Reshaping a nanobody against a VOC domain-containing protein

An isoleucine on one helix of the target, a VOC domain-containing protein, lies beneath a cluster of hydrophobic side chains from the starting nanobody. Here that nanobody is changed one mutant at a time. Every structure and every effect on binding described below is computed, not measured.

Target sequence: MEKLIHSILAVFPTPNIEETAKYYNEVMGFRMVKYLDVKEPHICLYRDRVEIILTKANSEKIYTNRELYGYGEDSYFITDNQEALQNEFISKGAKIVRPLHITDYNNLEFVLEDIDGRWIAFGMKQK

Starting nanobody: QVQLVESGGGPVEAGGSLRLSCAASGRTDEIAFMAWFRQAPGKEREFLSVLFWNGKQLSIADSVKGRFTMSRDPAKITVYLQMNGLKPEDTAVYYCAAQLVNGNNPDSSRYGKLDWGQGTQVTVSS

Here is the predicted structure of the unmutated complex.
Amino acid sequence: MEKLIHSILAVFPTPNIEETAKYYNEVMGFRMVKYLDVKEPHICLYRDRVEIILTKANSEKIYTNRELYGYGEDSYFITDNQEALQNEFISKGAKIVRPLHITDYNNLEFVLEDIDGRWIAFGMKQK
Amino acid sequence: QVQLVESGGGPVEAGGSLRLSCAASGRTDEIAFMAWFRQAPGKEREFLSVLFWNGKQLSIADSVKGRFTMSRDPAKITVYLQMNGLKPEDTAVYYCAAQLVNGNNPDSSRYGKLDWGQGTQVTVSS
């Protein structure tokens, strides 16, 4: 069967796209490309095969899945280098809200909280 | 804020051992983890180890795994870095750091910044 969906990227609204981009660059090692002189200003973030688009929110507060629905992370990034990545993020000042652990559905993962309060998981199913 | 005081550094011969201590005071009931870093002259600060306080998860950097270990005093807010098989390239200022579980940061800095100790010098002679 022909593959018709090639990939997905995240669109993260934020109160301040430059401030959030700086956090993602300095703490999580994303490179940024700014599109500020356009109809809808935004910043694209890149690391490995991951792209995030930061857009201006119409709110000072980002409401998370935990706040609105009582559970869940706001994004899940796939990695099989979880320990090294956690240690890198710690060295850059990341807020680790759940240290590396094995979940009851057999993922090895950790969770950080970003500058806007999003819970972002990094992990993979154990084989 | 948490205040951190490192101790136990000093000169040591190659192959020797040292045990560093880091005592925490202040807002110690809010500590999420404590960590050890080092900075050699002319180099960037290097992550060595982290101990998460409530779950006791421990991670040690590959560069020192097998030679260094981290532990805590169960009765005090104190962490240790046991350093064995020391080499001249281990010469550095060693720093203790802590992150608080404070999710309600009132300032523009909303991500978890580390509180740092003053550092303790370790000098390994050949």

Numbering is sequential along each chain, with no antibody scheme. The isoleucine is the target's I90, contacted by the binder's F33 in CDR1 and V50 and F52 in CDR2. The binder's framework residues F37 and F47 rest on target S91 and N87, while its S59 hydrogen-bonds to target E83 and N87. Substitutions are always in the binder, and each mutant is compared with the parent sequence, meaning the best design so far.

Q57L with R110F is predicted to impair binding severely. In the parent sequence, Q57 of CDR2 rests against target P99, and R110 of CDR3 only grazes target I115. Both become hydrophobic, and the mutant has no reliable placement on the target. Either substitution could be responsible.

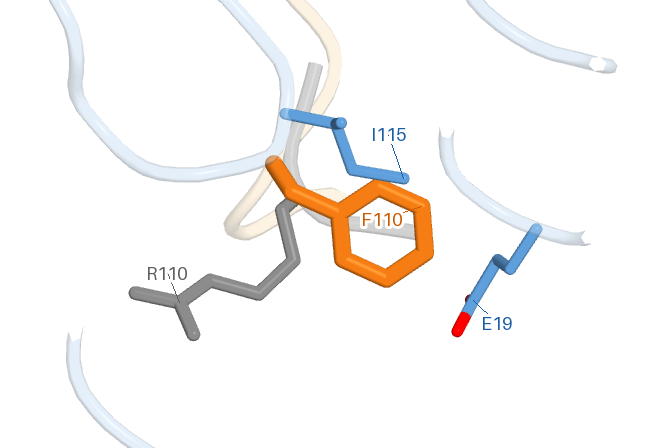
R110F near target E19 and I115, with the old side chain gray, the new one orange and target residues blue. Here and below, any dashes link polar atoms that lie close in one sampled model; the discussion ignores those that don't recur across predictions.

Y111L, in CDR3, is inferior by the score. The tyrosine lies against target I115, whereas the leucine mutant yields no trustworthy complex. With the loop arranged as it is here, the smaller side chain may be unable to replace the ring's contact.

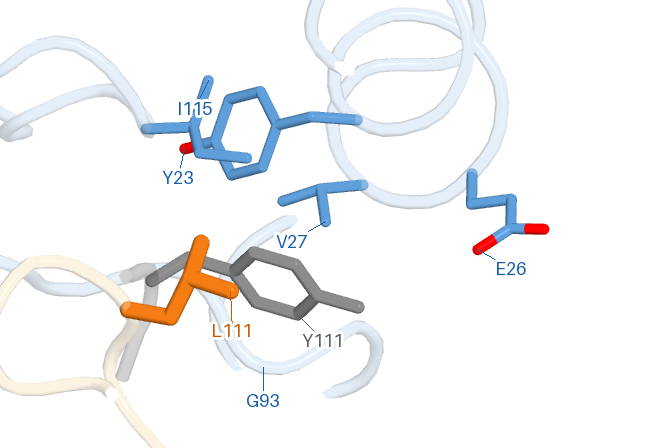
Y111L beside target Y23, E26, V27 and I115.

With G103V and Y111R, the modelled interaction gets much weaker, and its geometry becomes uncertain. Arginine puts a charge where the ring met target I115. G103 has no lasting target contact, but valine could restrict the bending of CDR3, so neither change can be singled out.

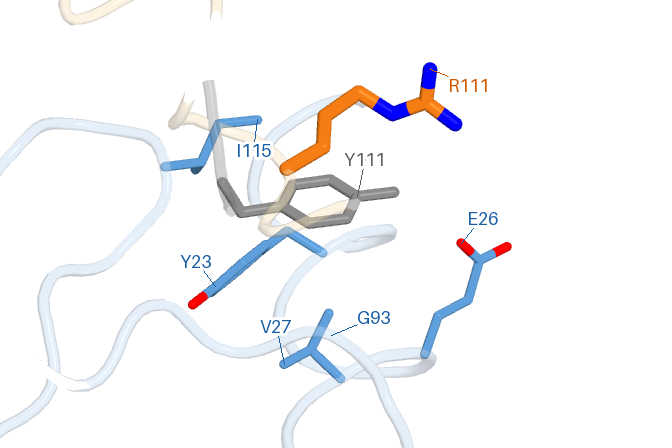
Y111R among target Y23, E26, V27 and I115.

F33L with L58G is predicted to be tolerated, scoring about the same as the parent sequence. The contact of F33 with target I90 fades with leucine, while position 58 in CDR2 stays at the fringe of target E83. The ring at 33 appears dispensable in this setting, but the pair offers no gain and is not kept.

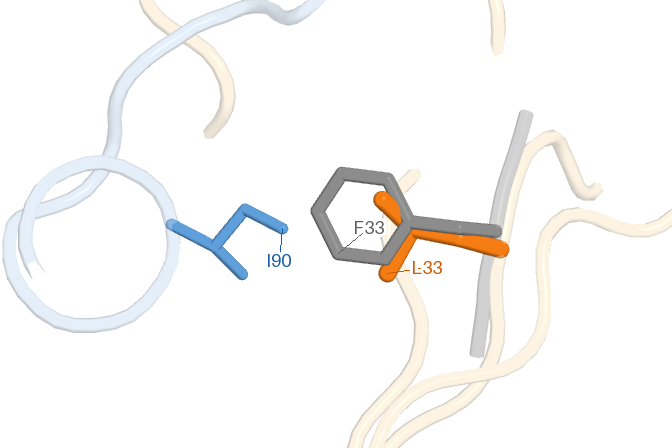
F33L next to target I90.

The CDR3 pair S108P and G112Q is predicted to be highly damaging. S108 only brushes target E19, and G112 skims the target loop of G93, A94 and K95. The mutant cannot be placed with confidence. Adding proline and removing glycine both limit backbone shape, which may matter more than these faint contacts.

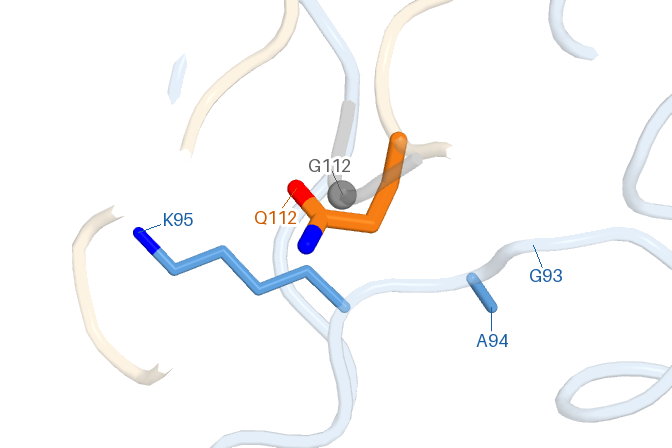
G112Q by target G93, A94 and K95.

Q57V with L114N is far inferior by the score. Q57 originally contacts target P99, and L114 of CDR3 just reaches target I90. Valine shortens the first side chain and asparagine makes the second polar. Either might loosen the hydrophobic patch, but the model is too uncertain to show how.

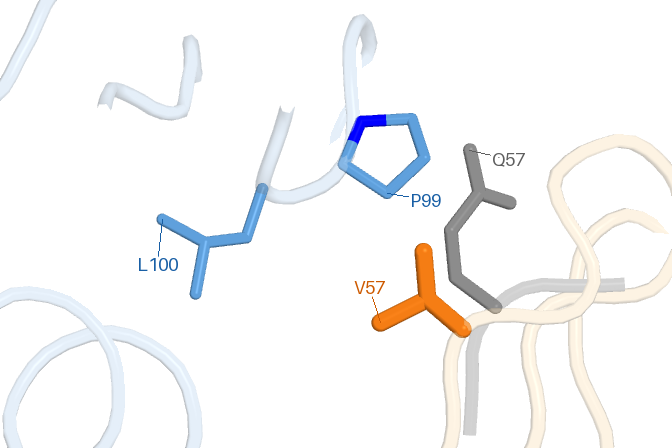
Q57V near target P99 and L100.

G112K with K113L is predicted to impair binding. Both CDR3 residues originally make only glancing contact around target G93, and the mutant has no settled binding position. Lysine at 112 might crowd the target loop or repel its K95, though the loss of K113 could also contribute.

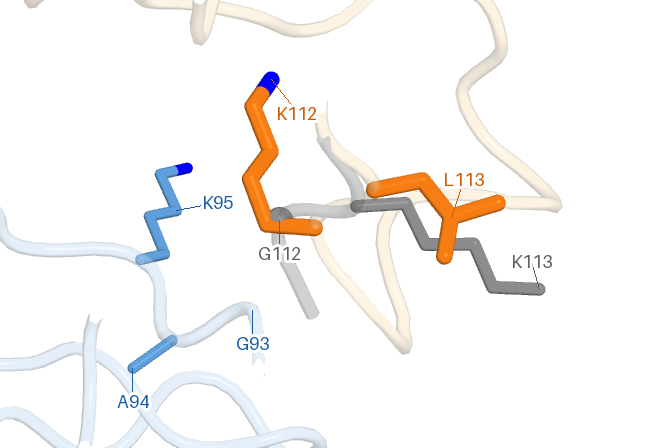
G112K and K113L alongside target G93, A94 and K95.

When V50F is paired with F52L, the modelled interaction weakens sharply. V50 touches target I90, and F52 spreads across target Q86, I90, I96 and P99. The pair in effect moves a ring along CDR2, and no dependable complex results. The surface may need a small residue and a broad one in their original order.

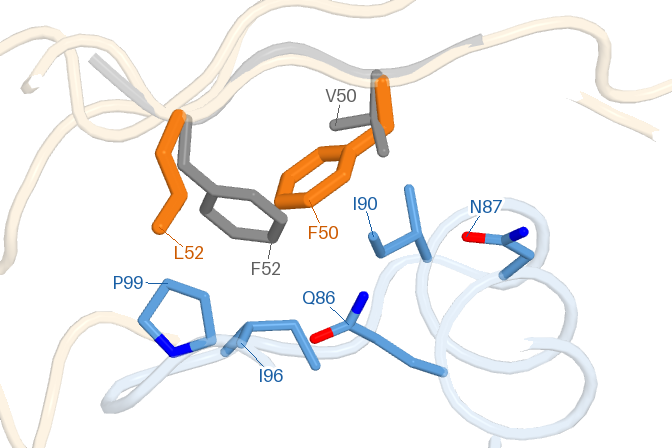
V50F and F52L, laid onto the earlier design's pose, with target Q86, N87, I90, I96 and P99.

A32Q, in CDR1, leaves predicted binding essentially unchanged. The alanine has no consistent target contact, and glutamine reaches far enough to hydrogen-bond to the backbone of target I96. A new hydrogen bond need not bring a net gain, perhaps because it replaces bonds to water. The parent sequence stays.

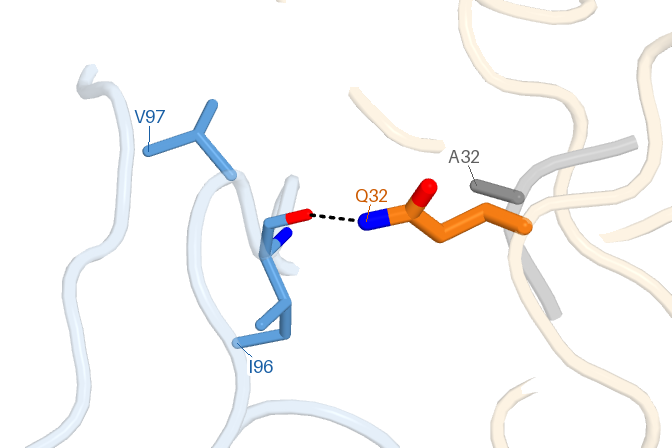
A32Q near target I96 and V97.

F52T with Q99M is predicted to impair binding greatly. Threonine removes the ring that covers target I90, I96 and P99. Methionine removes the CDR3 amide at a position that hydrogen-bonds to the backbone of target A94. With no credible complex to inspect, the two effects cannot be separated.

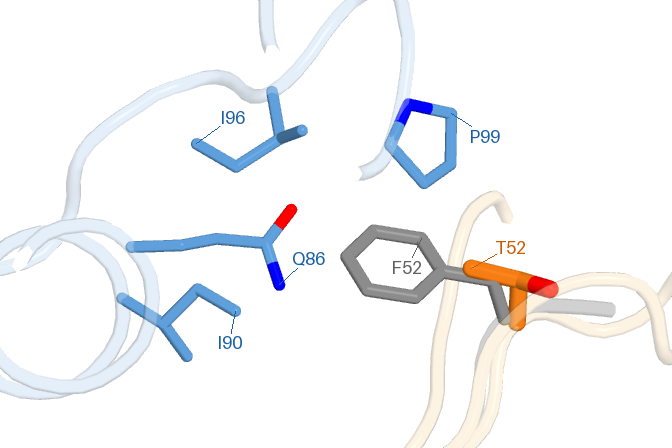
F52T, laid onto the earlier design's pose, with target Q86, I90, I96 and P99.

F52S alone is predicted to be severely damaging, and it too leaves the nanobody without a defined position. This mutant isolates residue 52. A small polar serine presumably cannot cover the largely hydrophobic surface of target I90, I96 and P99 as phenylalanine does.

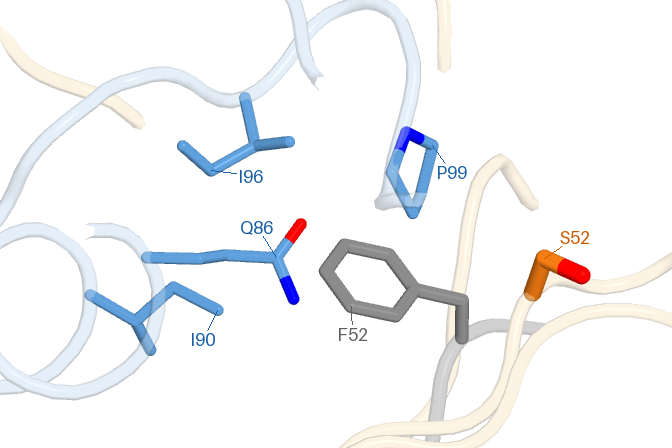
F52S facing target Q86, I90, I96 and P99.

K113N with L114Y is predicted to improve binding greatly and becomes the parent sequence. Where leucine only grazed target I90, tyrosine packs against target I90, G93 and A94 and hydrogen-bonds to the backbone of I90 and A94. A ring tipped with a hydroxyl seems well suited to this junction of helix and loop. N113 gives up a faint contact with target G93, so the contacts point to Y114, although neither substitution is tested alone.

The binder shifts elsewhere too. Its F33 gains target I96, its F47 gains target S91, and its Q99 trades the hydrogen bond to target A94 for packing against K95.

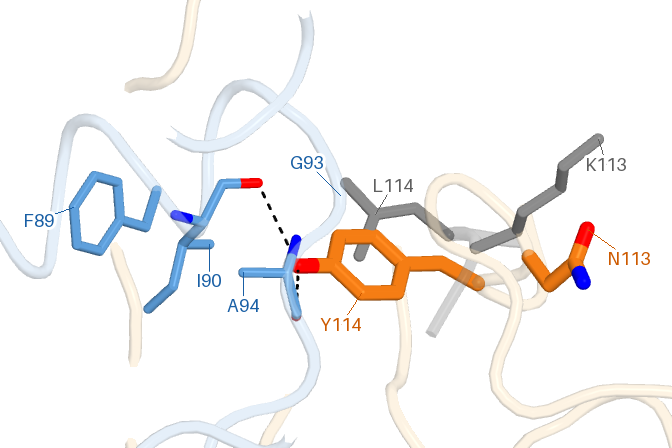
L114Y and K113N with target F89, I90, G93 and A94.

F52M with Y111R makes the modelled interaction much weaker, with no reliable geometry. Flexible methionine replaces the flat ring over target I90, I96 and P99. Arginine replaces a tyrosine that, in the new parent sequence, contacts target Y23 and V27 and hydrogen-bonds to E26. Both positions have figured in earlier setbacks, and either could explain this one.

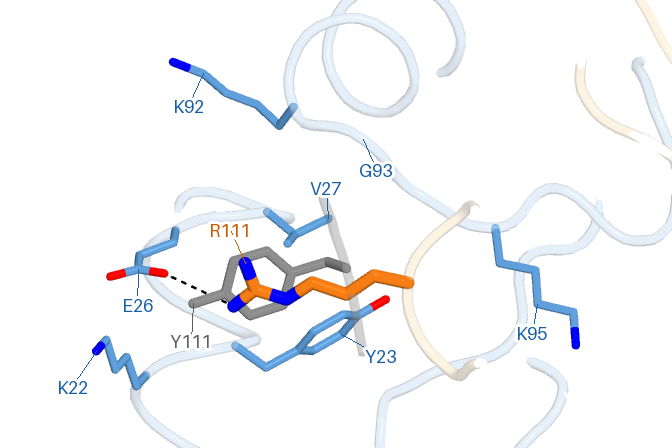
Y111R amid target K22, Y23, E26, V27 and K92.

Y111L, tried again in this parent sequence, is superior by the score and is carried forward. Leucine leaves the tyrosine's site at target Y23, E26 and V27 and lies against target K92. The binder's R110 now forms a salt bridge with target E26, and its N113 hydrogen-bonds to the backbone of target G93 as G112 loses its bond there. The same substitution scored lower earlier, so its value depends on context. Possibly Y114 now holds CDR3 well enough for the loop to rearrange.

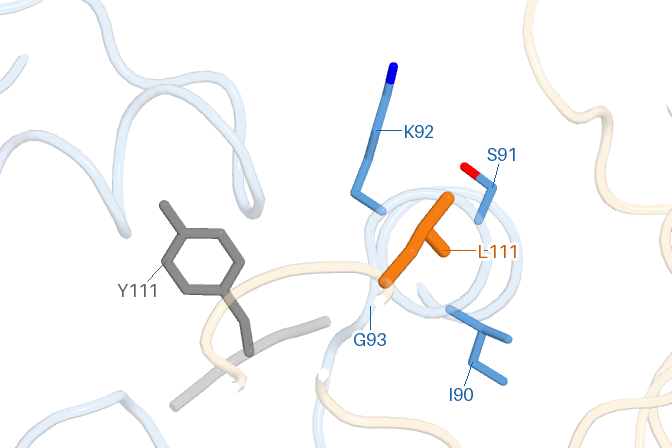
Y111L, with the old binder laid onto the new pose, near target I90, S91, K92 and G93.

Q99Y is predicted to be strongly damaging. By now the binder's Q99 packs against target K95 and hydrogen-bonds to the backbone of I96. Tyrosine keeps the packing but loses the bond, and the binder's Y114 loses contact with target A94. A new bond from binder Q57 to the backbone of target L100 does not compensate. The slim amide probably fits here better than a ring.

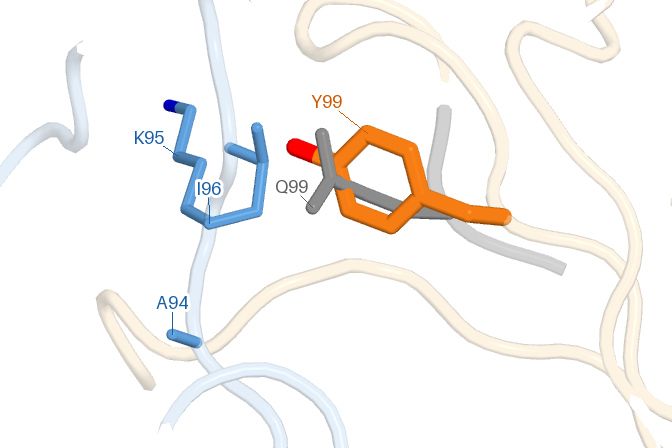
Q99Y beside target A94, K95 and I96.

With P106K and R110Y, the modelled interaction gets stronger, and both enter the parent sequence. R110 had its salt bridge with target E26 but also sat near the like charge of target K22. Neutral tyrosine packs along target K22, Y23, E26 and V27 and hydrogen-bonds to K22 and the backbone of Y23. The earlier R110F came with another partner and parent, so it says little about this ring.

K106 hydrogen-bonds to the backbone of target I115, where proline had no stable contact. The binder's G103 and N105 also engage target K95, and N105 bonds to the backbone of target E113, while binder N113 loses its bond to target G93. The gain cannot be assigned to one substitution.

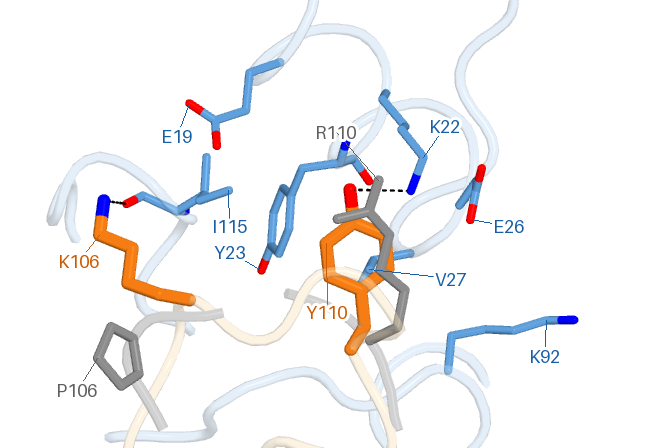
R110Y and P106K with target K22, Y23, E26, V27 and I115.

F52Y with L58N is inferior by the score. Tyrosine keeps contact with target Q86, I96 and P99 and adds a hydrogen bond to Q86, but no longer packs on I90. Position 58 remains marginal to target E83. Losing I90 is a plausible cause, although the asparagine may play a part.

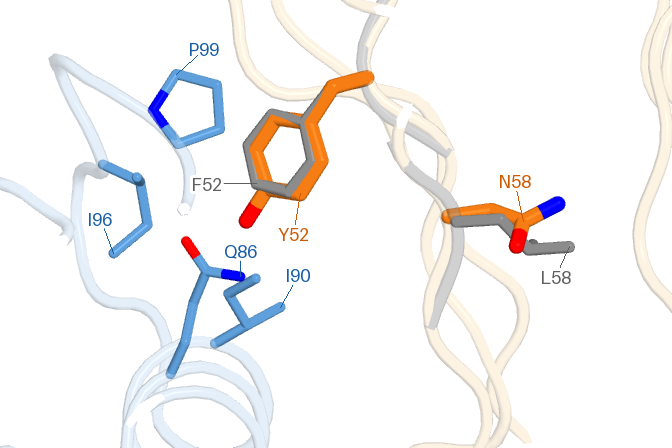
F52Y and L58N with target Q86, I90, I96 and P99.

Q99W with Y110N is predicted to impair binding, so the parent sequence stands. Tryptophan still contacts target K95 and I96 but, like tyrosine before it, lacks the backbone hydrogen bond. N110 bonds to target E26 and touches V27, yet gives up K22 and Y23. The binder's F37 and Y114 also lose target I90, and its F33 loses target I96. Both substitutions may contribute.

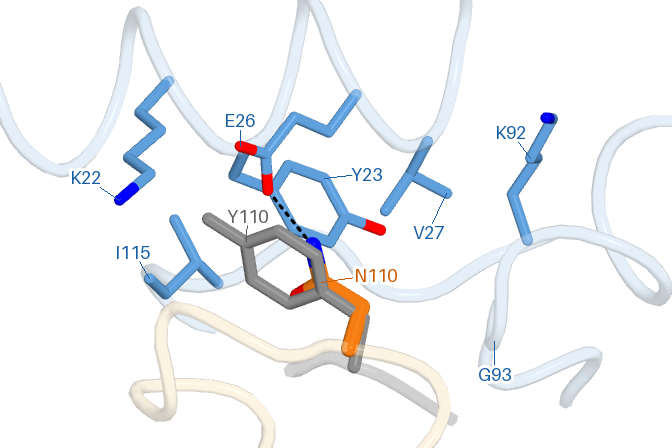
Y110N near target K22, Y23, E26 and V27.

The best design overall carries P106K, R110Y, Y111L, K113N and L114Y, all in CDR3. It is far superior to the start by the score, and its interface is predicted with confidence.

Final nanobody: QVQLVESGGGPVEAGGSLRLSCAASGRTDEIAFMAWFRQAPGKEREFLSVLFWNGKQLSIADSVKGRFTMSRDPAKITVYLQMNGLKPEDTAVYYCAAQLVNGNNKDSSYLGNYDWGQGTQVTVSS

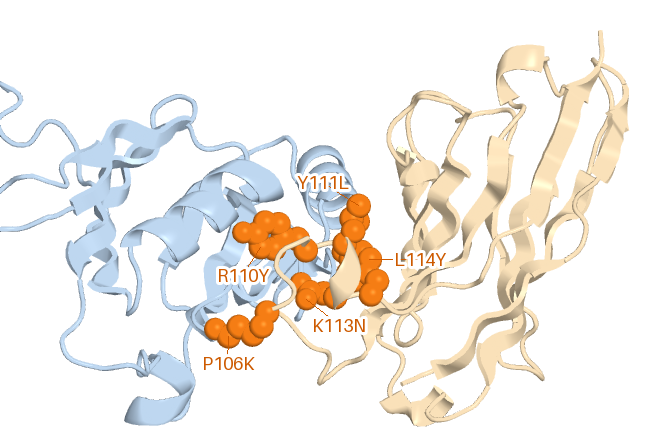
The whole final complex, with the target pale blue, the binder pale orange and side chains that differ from the start as orange spheres.

The predictions favor a binder that covers target I90, I96 and P99 with hydrophobic side chains, with the clearest support for phenylalanine at binder position 52. The binder's F33, F37, F47 and V50 complete the packing around target I90, and its S59 supplies hydrogen bonds to target E83 and N87. In CDR3, the models favor glutamine at 99 and tyrosine at 114, both able to bond to exposed target backbone. With Y114 present, they favor leucine at 111 against target K92, and tyrosine at 110 along the target's K22 to V27 helix together with lysine at 106.

They disfavor a small polar residue at binder position 52 and a bulky ring at 99. Arginine at 111 and replacements of Q57 or G112 also warrant caution, though these appear only in pairs. An extra hydrogen bond is not by itself a predicted gain, particularly when packing on target I90 is lost with it.